# Side-chain replacements in a minibinder against a DUF1465 family protein

The target was a DUF1465 family protein from Novosphingobium.

Target sequence: MARMVDLNARIIESLYIEGLMLSDEVRAAFDLTPGAANDTRNDGDTARIAFSCEALRTTTRMMHSVAWLINHRAYFRQEISEFQLRRYGRISPSLPDAAPDRLALLPPAVQELIRATERFYARLVRLDAGWRDRAPRTGETSAIQRLRERLVHAVG

Starting binder sequence: KERKKERKFIRKLFILFESFQSVLELEERLEQLLSDGGGDEEEVEELKREIRKQRDKAFRIFRKLEDSGELSNDTFFRLFSFFFLFIKRILQ

The two are predicted to dock like this:
């Protein structure tokens, strides 16, 4: 059903599925990379540090992304109010992107995946900002309608 | 009741994210200190102690989430179990 109410829930569900798929790709990439990055632990602190820092940064980015999506899913399922979503559903625009010089030390497939997580996170930041820039007239039953207007503006 | 468990899980996720961010910031600070020729030995050891403290906190939070059983029945939990293993590896 692609009616107006389902459209809002549909957008969040689509992003949630994408976020889970991306997180699984991150898991697989880091599982397959330990030989490439961690095999330098005998000699190359620079490569090992680069891998550890960017892996932690990427993991943090995906956990923030998934948390944001979980909160919005709960809102569209009417399990939390718009007021609760505004308190708990924030996503920070200041989470750092990968350091270019460290990224260059990683395998190209890992580099592309990290960039994909950055684009995904940036998309959520834009959606969150658009949602918050609206003046939600509080806990009315109109929350779904106002969110729909914001999603139309935010452009996914 | 299931919805209450999901909200409790979400709150624990936020606490965990804050712990991770603290560890990341401290790790970057240590790396910078060592890269700049290192601070004095006391400064480096204090930072290492603080990092260990925050890593232990993050690990305890992950353990509680893992032991709660709330993560075992959802497709995305399998993805978070990787994050637990990855964090454990980094903290070792």
């Amino acid at each position: 059903m692609a009616r107006m109410v389902d459209l809002n829930a549909r957008i969040i569900e689509s992003l949630y599925i994408e976020g889970l798929m991306l997180s699984d790709e991150v898991r697989a990439a880091f599982d397959l990379t330990p030989g490439a990055a961690n095999d330098t632990r005998n000699d190359g602190d620079t490569a090992r540090i680069a891998f550890s820092c960017e892996a932690l940064r990427t993991t943090t980015r995906m956990m923030h992304s998934v948390a944001w999506l979980i909160n919005h899913r709960a809102y569209f399922r009417q399990e939390i109010s718009e007021f609760q979503l505004r308190r708990y559903g924030r996503i920070s625009p200041s989470l750092p992107d990968a350091a270019p010089d460290r990224l260059a030390l990683l395998p190209p497939a890992v580099q592309e995946l990290i960039r994909a997580t950055e684009r995904f996170y940036a998309r959520l930041v834009r959606l969150d900002a658009g949602w918050r820039d609206r003046a939600p007239r509080t806990g009315e039953t109109s929350a779904i309608q106002r969110l729909r207007e914001r999603l139309v503006h935010a452009v996914g | 009741k299931e919805r209450k468990k999901e909200r409790k899980f979400i709150r624990k996720l936020f606490i965990l994210f804050e712990s991770f961010q603290s560890v990341l910031e401290l790790e970057e600070r240590l790396e910078q200190l060592l890269s700049d020729g290192g601070g004095d030995e006391e400064e480096v050891e204090e930072l290492k102690r603080e990092i260990r403290k925050q890593r232990d906190k993050a690990f305890r939070i992950f353990r509680k989430l893992e032991d709660s059983g709330e993560l075992s029945n959802d497709t995305f939990f399998r993805l978070f179990s990787f994050f637990f293993l990855f964090i454990k590896r980094i903290l070792q």

Nothing was measured in the laboratory: the structures were predicted, and each effect was judged from the computed interface.

## Ile10Asn

Replacing Ile10 with asparagine in the binder's first helix was predicted to be neutral. Neither the starting design nor this more polar variant could be placed reliably on the target, so there were no contacts to compare. The starting design remained the incumbent, the best design so far.

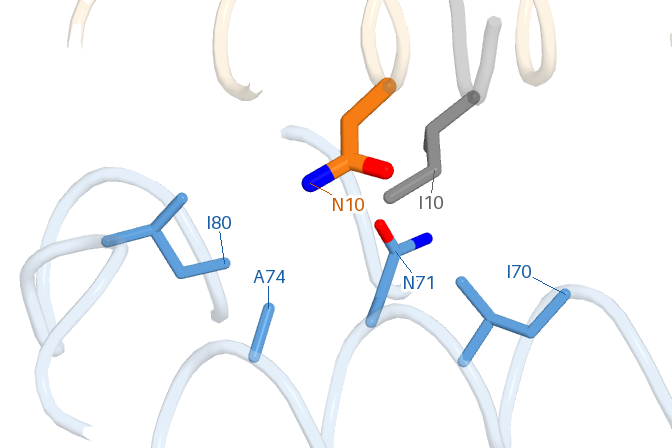
Ile10Asn near target Ile70, Asn71, Ala74 and Ile80, with the old side chain in gray, the new one in orange and target residues in blue. These views use one predicted model apiece and draw its polar contacts as dashes; the description keeps to bonds found in a majority of the models.

## Phe86His

Phe86His, in the third helix, ranked better and became the incumbent. The binder now had a well-defined position, with His86 resting against target Phe51, Ala55 and Leu56 and hydrogen-bonding to target Ser52. Histidine keeps a flat ring but adds polar nitrogens, which may suit a greasy patch bordered by a hydroxyl group.

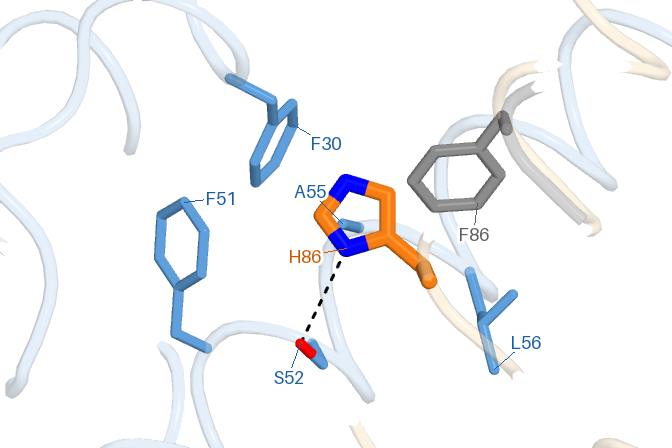
Phe86His, with the old binder laid onto the new pose, beside target Phe51, Ser52, Ala55 and Leu56.

## Leu79Phe

Leu79Phe, also in the third helix, was predicted to be deleterious and was dropped. Leucine had nestled among target Ser23, Thr59, Met62 and Met63, whereas the variant had no dependable binding mode. A larger, more rigid ring probably fitted this space poorly.

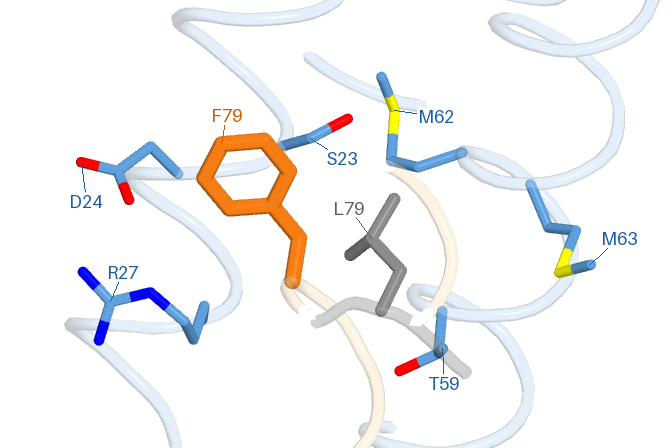
Leu79Phe among target Ser23, Thr59, Met62 and Met63.

## Phe17Arg and Asn73Asp

Together, Phe17Arg in the first helix and Asn73Asp in a loop ranked far better, and both were carried forward. Phe17 had lain against target Met63, His64 and Ala67. Arginine still touched the last two, and added hydrogen bonds to His64 and the backbone of target Tyr88 and Arg90. Its long stem can pack while its tip donates several hydrogen bonds.

Binder residue 73 exchanged a hydrogen bond to target Tyr16 for contact with target Leu20. Elsewhere, binder Phe9 and Leu13 reached target Ile70, and binder Gln21 bonded to target His64, while binder Phe82 and Phe83 lost touch with target Asp31 and Met63, respectively. Arginine's bonds offered a plausible explanation, but the gain could be credited only to the pair.

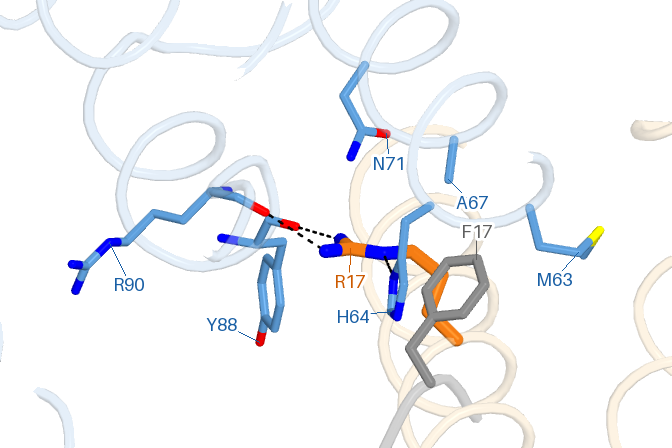
Phe17Arg beside target His64, Ala67, Tyr88 and Arg90.

## Glu6Ala

Glu6Ala, early in the first helix, left the ranking about the same and was not kept. Alanine preserved contact with target Glu79 while removing a negative charge close to it. Any repulsion between the two glutamates had apparently cost little.

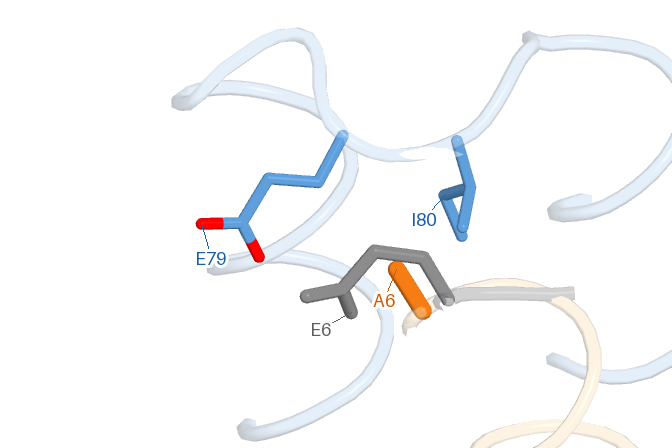
Glu6Ala next to target Glu79 and Ile80.

## Thr75Val and Phe82Lys

The third-helix replacements Thr75Val and Phe82Lys were expected to reduce affinity greatly, and the incumbent stood. Thr75 had touched target Leu20, while valine met target Asp24. Phe82 had covered target Arg27, Phe30 and Ala55, while lysine instead formed a salt bridge with target Asp31. Binder Leu79 also traded target Met62 for Arg27. The new charge pair may have been poor compensation for lost aromatic packing, although valine could have shared the blame.

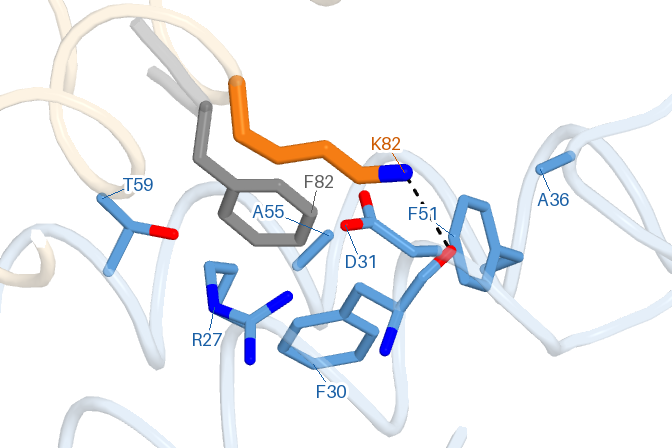
Phe82Lys near target Arg27, Phe30, Asp31 and Ala55.

## Phe20Tyr and Gln21His

The variant combining Phe20Tyr and Gln21His in the first helix ranked worse and was discarded. Tyrosine retained phenylalanine's contacts with target Thr60 and Met63, but histidine gave up glutamine's hydrogen bond to target His64 and leaned on target Leu95. Binder Arg17 lost its contact with target Ala67 and its bond to the target Tyr88 backbone, and binder Glu31 no longer packed against target Arg102. Disturbing the network around target His64 was a likely cost, though neither replacement was tried alone.

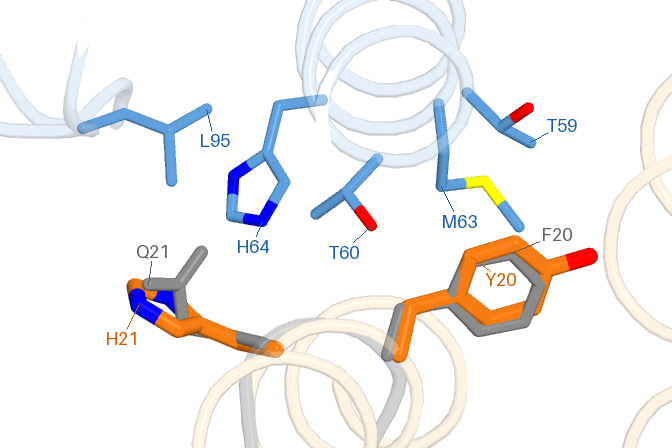
Phe20Tyr and Gln21His with target Thr60, Met63, His64 and Leu95.

## Leu16Asp

Leu16Asp, in the first helix, was predicted to be strongly deleterious and was rejected. Leucine had touched target Met63, but with aspartate the binder could no longer be positioned reliably. A carboxylate is costly to bury beside methionine, and it may also have destabilized the binder's own helix.

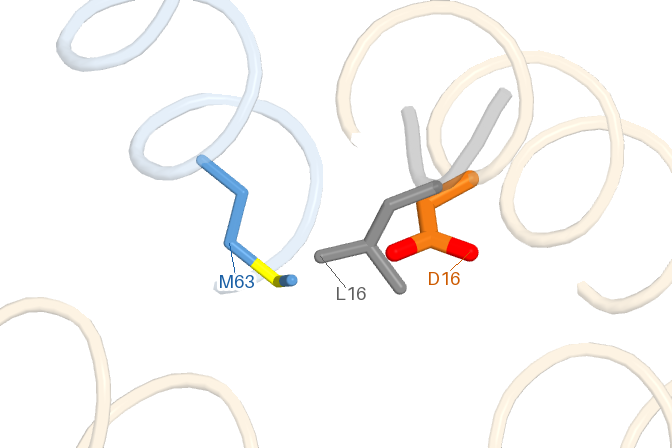
Leu16Asp beside target Met63.

## Phe83Gln

Phe83Gln, in the third helix, was expected to enhance affinity and gave the next incumbent. Glutamine maintained the ring's contacts with target Leu56 and Thr59 and added a hydrogen bond to target Thr60, which binder Phe20 stopped touching. As at binder position 86, the benefit seemed to come from satisfying a target hydroxyl while still packing against its neighbors.

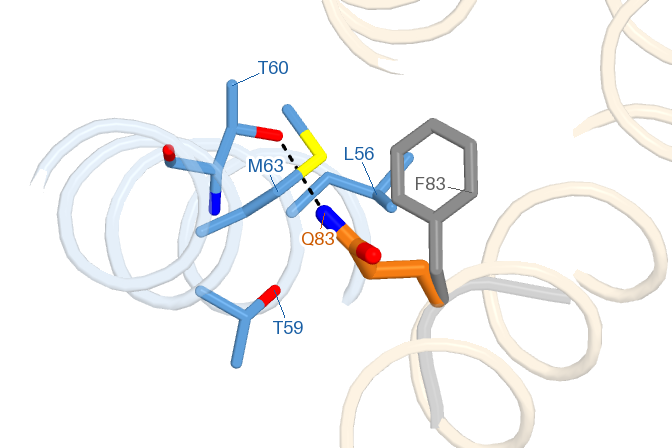
Phe83Gln against target Leu56, Thr59 and Thr60.

## Leu79Phe alongside Gln83

Tried on the updated incumbent, Leu79Phe again ranked worse, so leucine stayed. This time the complex remained well defined. The ring touched target Ser23, Thr59 and Met62 but lacked leucine's contact with target Met63, which binder Phe76 also lost. Setbacks in two backgrounds suggested that shape mattered more here than hydrophobic bulk.

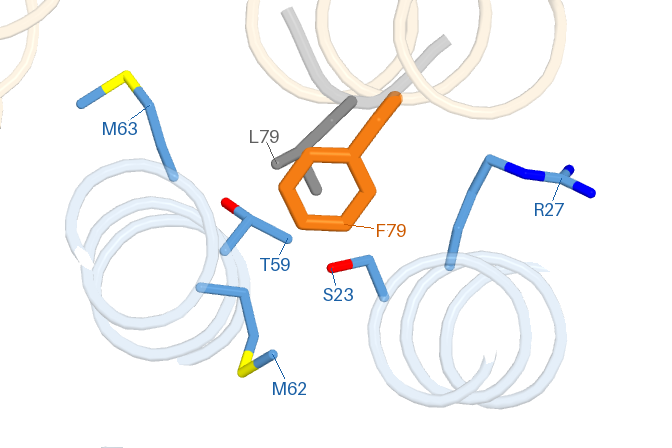
Leu79Phe beside target Ser23, Thr59, Met62 and Met63.

## Arg17Tyr

Arg17Tyr ranked far worse, and arginine was retained. It had packed against target Met63 and Ala67 while bonding to target His64 and the backbone of Tyr88 and Arg90. With tyrosine, no credible pose emerged. A rigid ring with one hydroxyl presumably could not reproduce those bonds, consistent with the earlier gain when this position changed from phenylalanine as part of a pair.

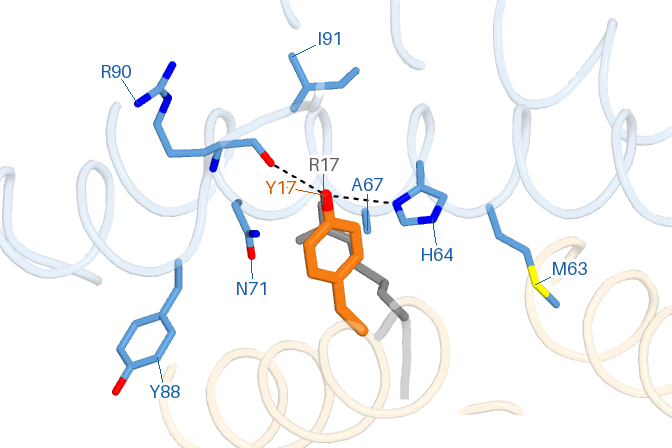
Arg17Tyr near target Met63, His64, Ala67, Tyr88 and Arg90.

## Ile90Val

Near the end of the third helix, Ile90Val was predicted to be neutral and was not adopted. Isoleucine had rested on target Ser52 and Cys53, whereas the shorter valine only grazed these and nearby residues. Binder Glu27 also lost contact with target Cys53. Close packing at this edge appeared to contribute little.

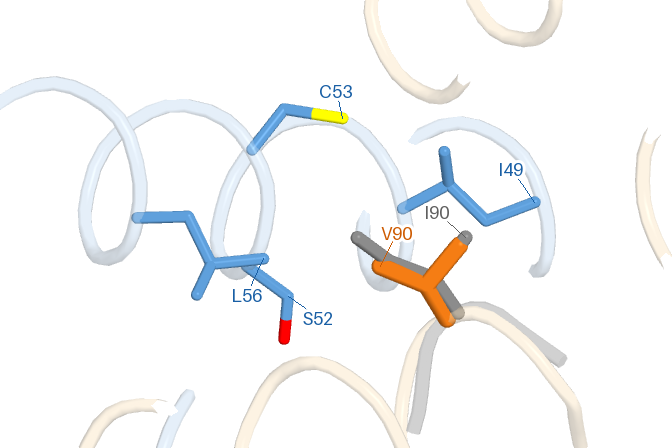
Ile90Val near target Ile49, Ser52, Cys53 and Leu56.

## Glu31Ile

Glu31Ile, in the first helix, was expected to reduce affinity and was set aside. Both side chains touched target Cys53 and Arg102, and isoleucine also reached target Ile49. Only glutamate could form a salt bridge with Arg102, however, and that pairing was apparently worth more than the extra nonpolar contact.

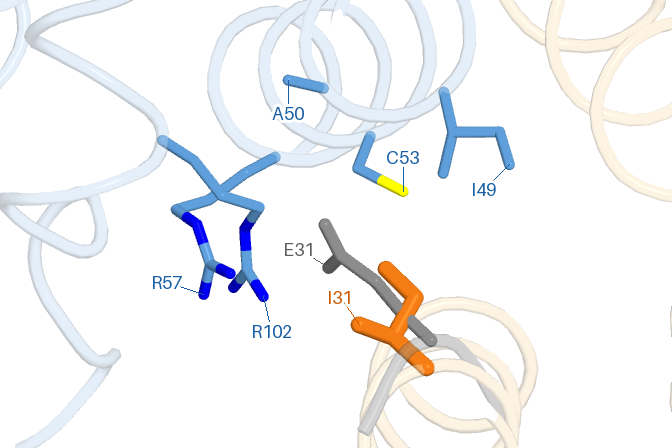
Glu31Ile beside target Ile49, Cys53 and Arg102.

## Arg3Phe and Leu24Ile

The first-helix pair Arg3Phe and Leu24Ile was predicted to be highly deleterious, leaving the incumbent in place. Arg3 had merely brushed target Glu79 and Ser81, while Leu24 had sat against target Leu56, Arg57 and Thr60. The variant's placement was too uncertain to yield contacts. Isoleucine branches nearer the backbone and may have spoiled leucine's fit, but the two effects could not be separated.

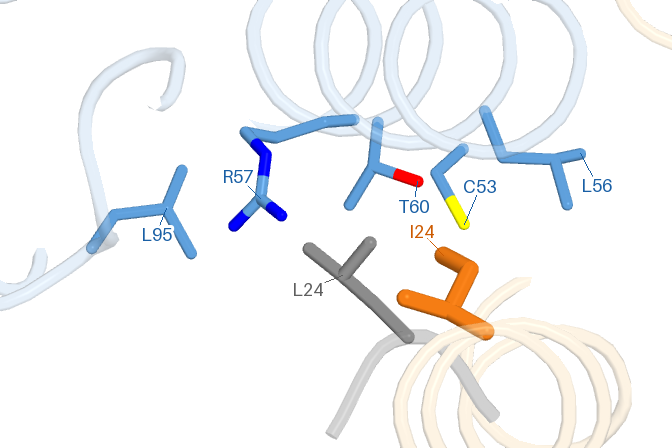
Leu24Ile among target Leu56, Arg57 and Thr60.

## Phe76Trp

Phe76Trp, in the third helix, ranked about the same and was not carried forward. Phenylalanine had contacted target Met63, Val66 and Ile70. Tryptophan kept only Val66, but reached target Ala67 and hydrogen-bonded to target Tyr16. Binder Asp73 and Leu79 lost contact with target Leu20 and Met62, respectively, so gains and losses may have cancelled.

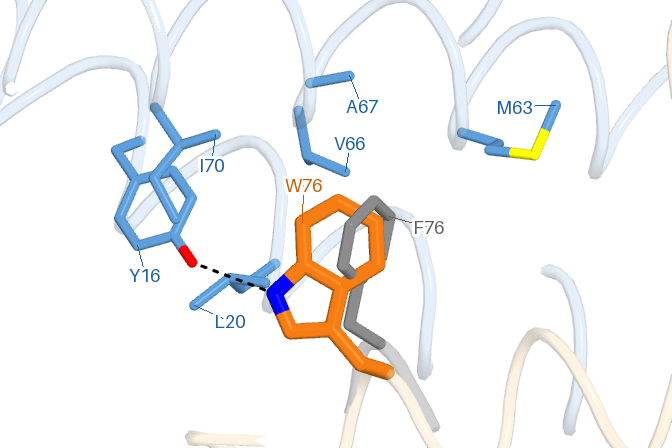
Phe76Trp near target Tyr16, Met63, Val66, Ala67 and Ile70.

## The final design

The best design carried Phe17Arg, Asn73Asp, Phe83Gln and Phe86His. It ranked far better than the start and had a confidently predicted interface.

Final binder sequence: KERKKERKFIRKLFILRESFQSVLELEERLEQLLSDGGGDEEEVEELKREIRKQRDKAFRIFRKLEDSGELSDDTFFRLFSFQFLHIKRILQ

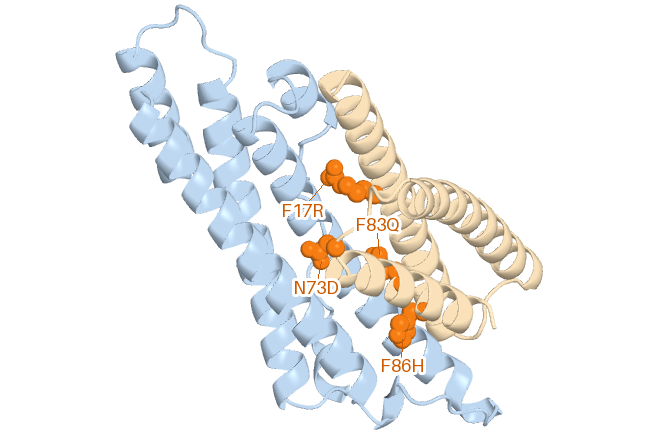
The final complex, with the target in pale blue, the binder in pale orange and side chains that differ from the start as orange spheres.

## What this target wants from a binder

The predictions favored a hydrophobic center around target Met63, met by the binder's first and third helices. Leucine suited binder positions 16 and 79, and either phenylalanine or tryptophan served at 76. Binder Phe20, Leu24 and Phe82 also packed against the target, although they were changed only in pairs.

Around this center, the predictions favored polar side chains with specific partners. Binder Arg17 reached target His64, as did Gln21, and also bonded to the backbone of target Tyr88 and Arg90. Binder Gln83 and His86 engaged the hydroxyls of target Thr60 and Ser52, and binder Glu31 paired with target Arg102. Binder Asp73 was retained, but its own contribution stayed unknown.

Smaller side chains were tolerated at binder positions 6 and 90. The predictions argued against a negative charge at 16, an aromatic ring at 17 or 79, and trading the salt bridge at 31 for nonpolar contact.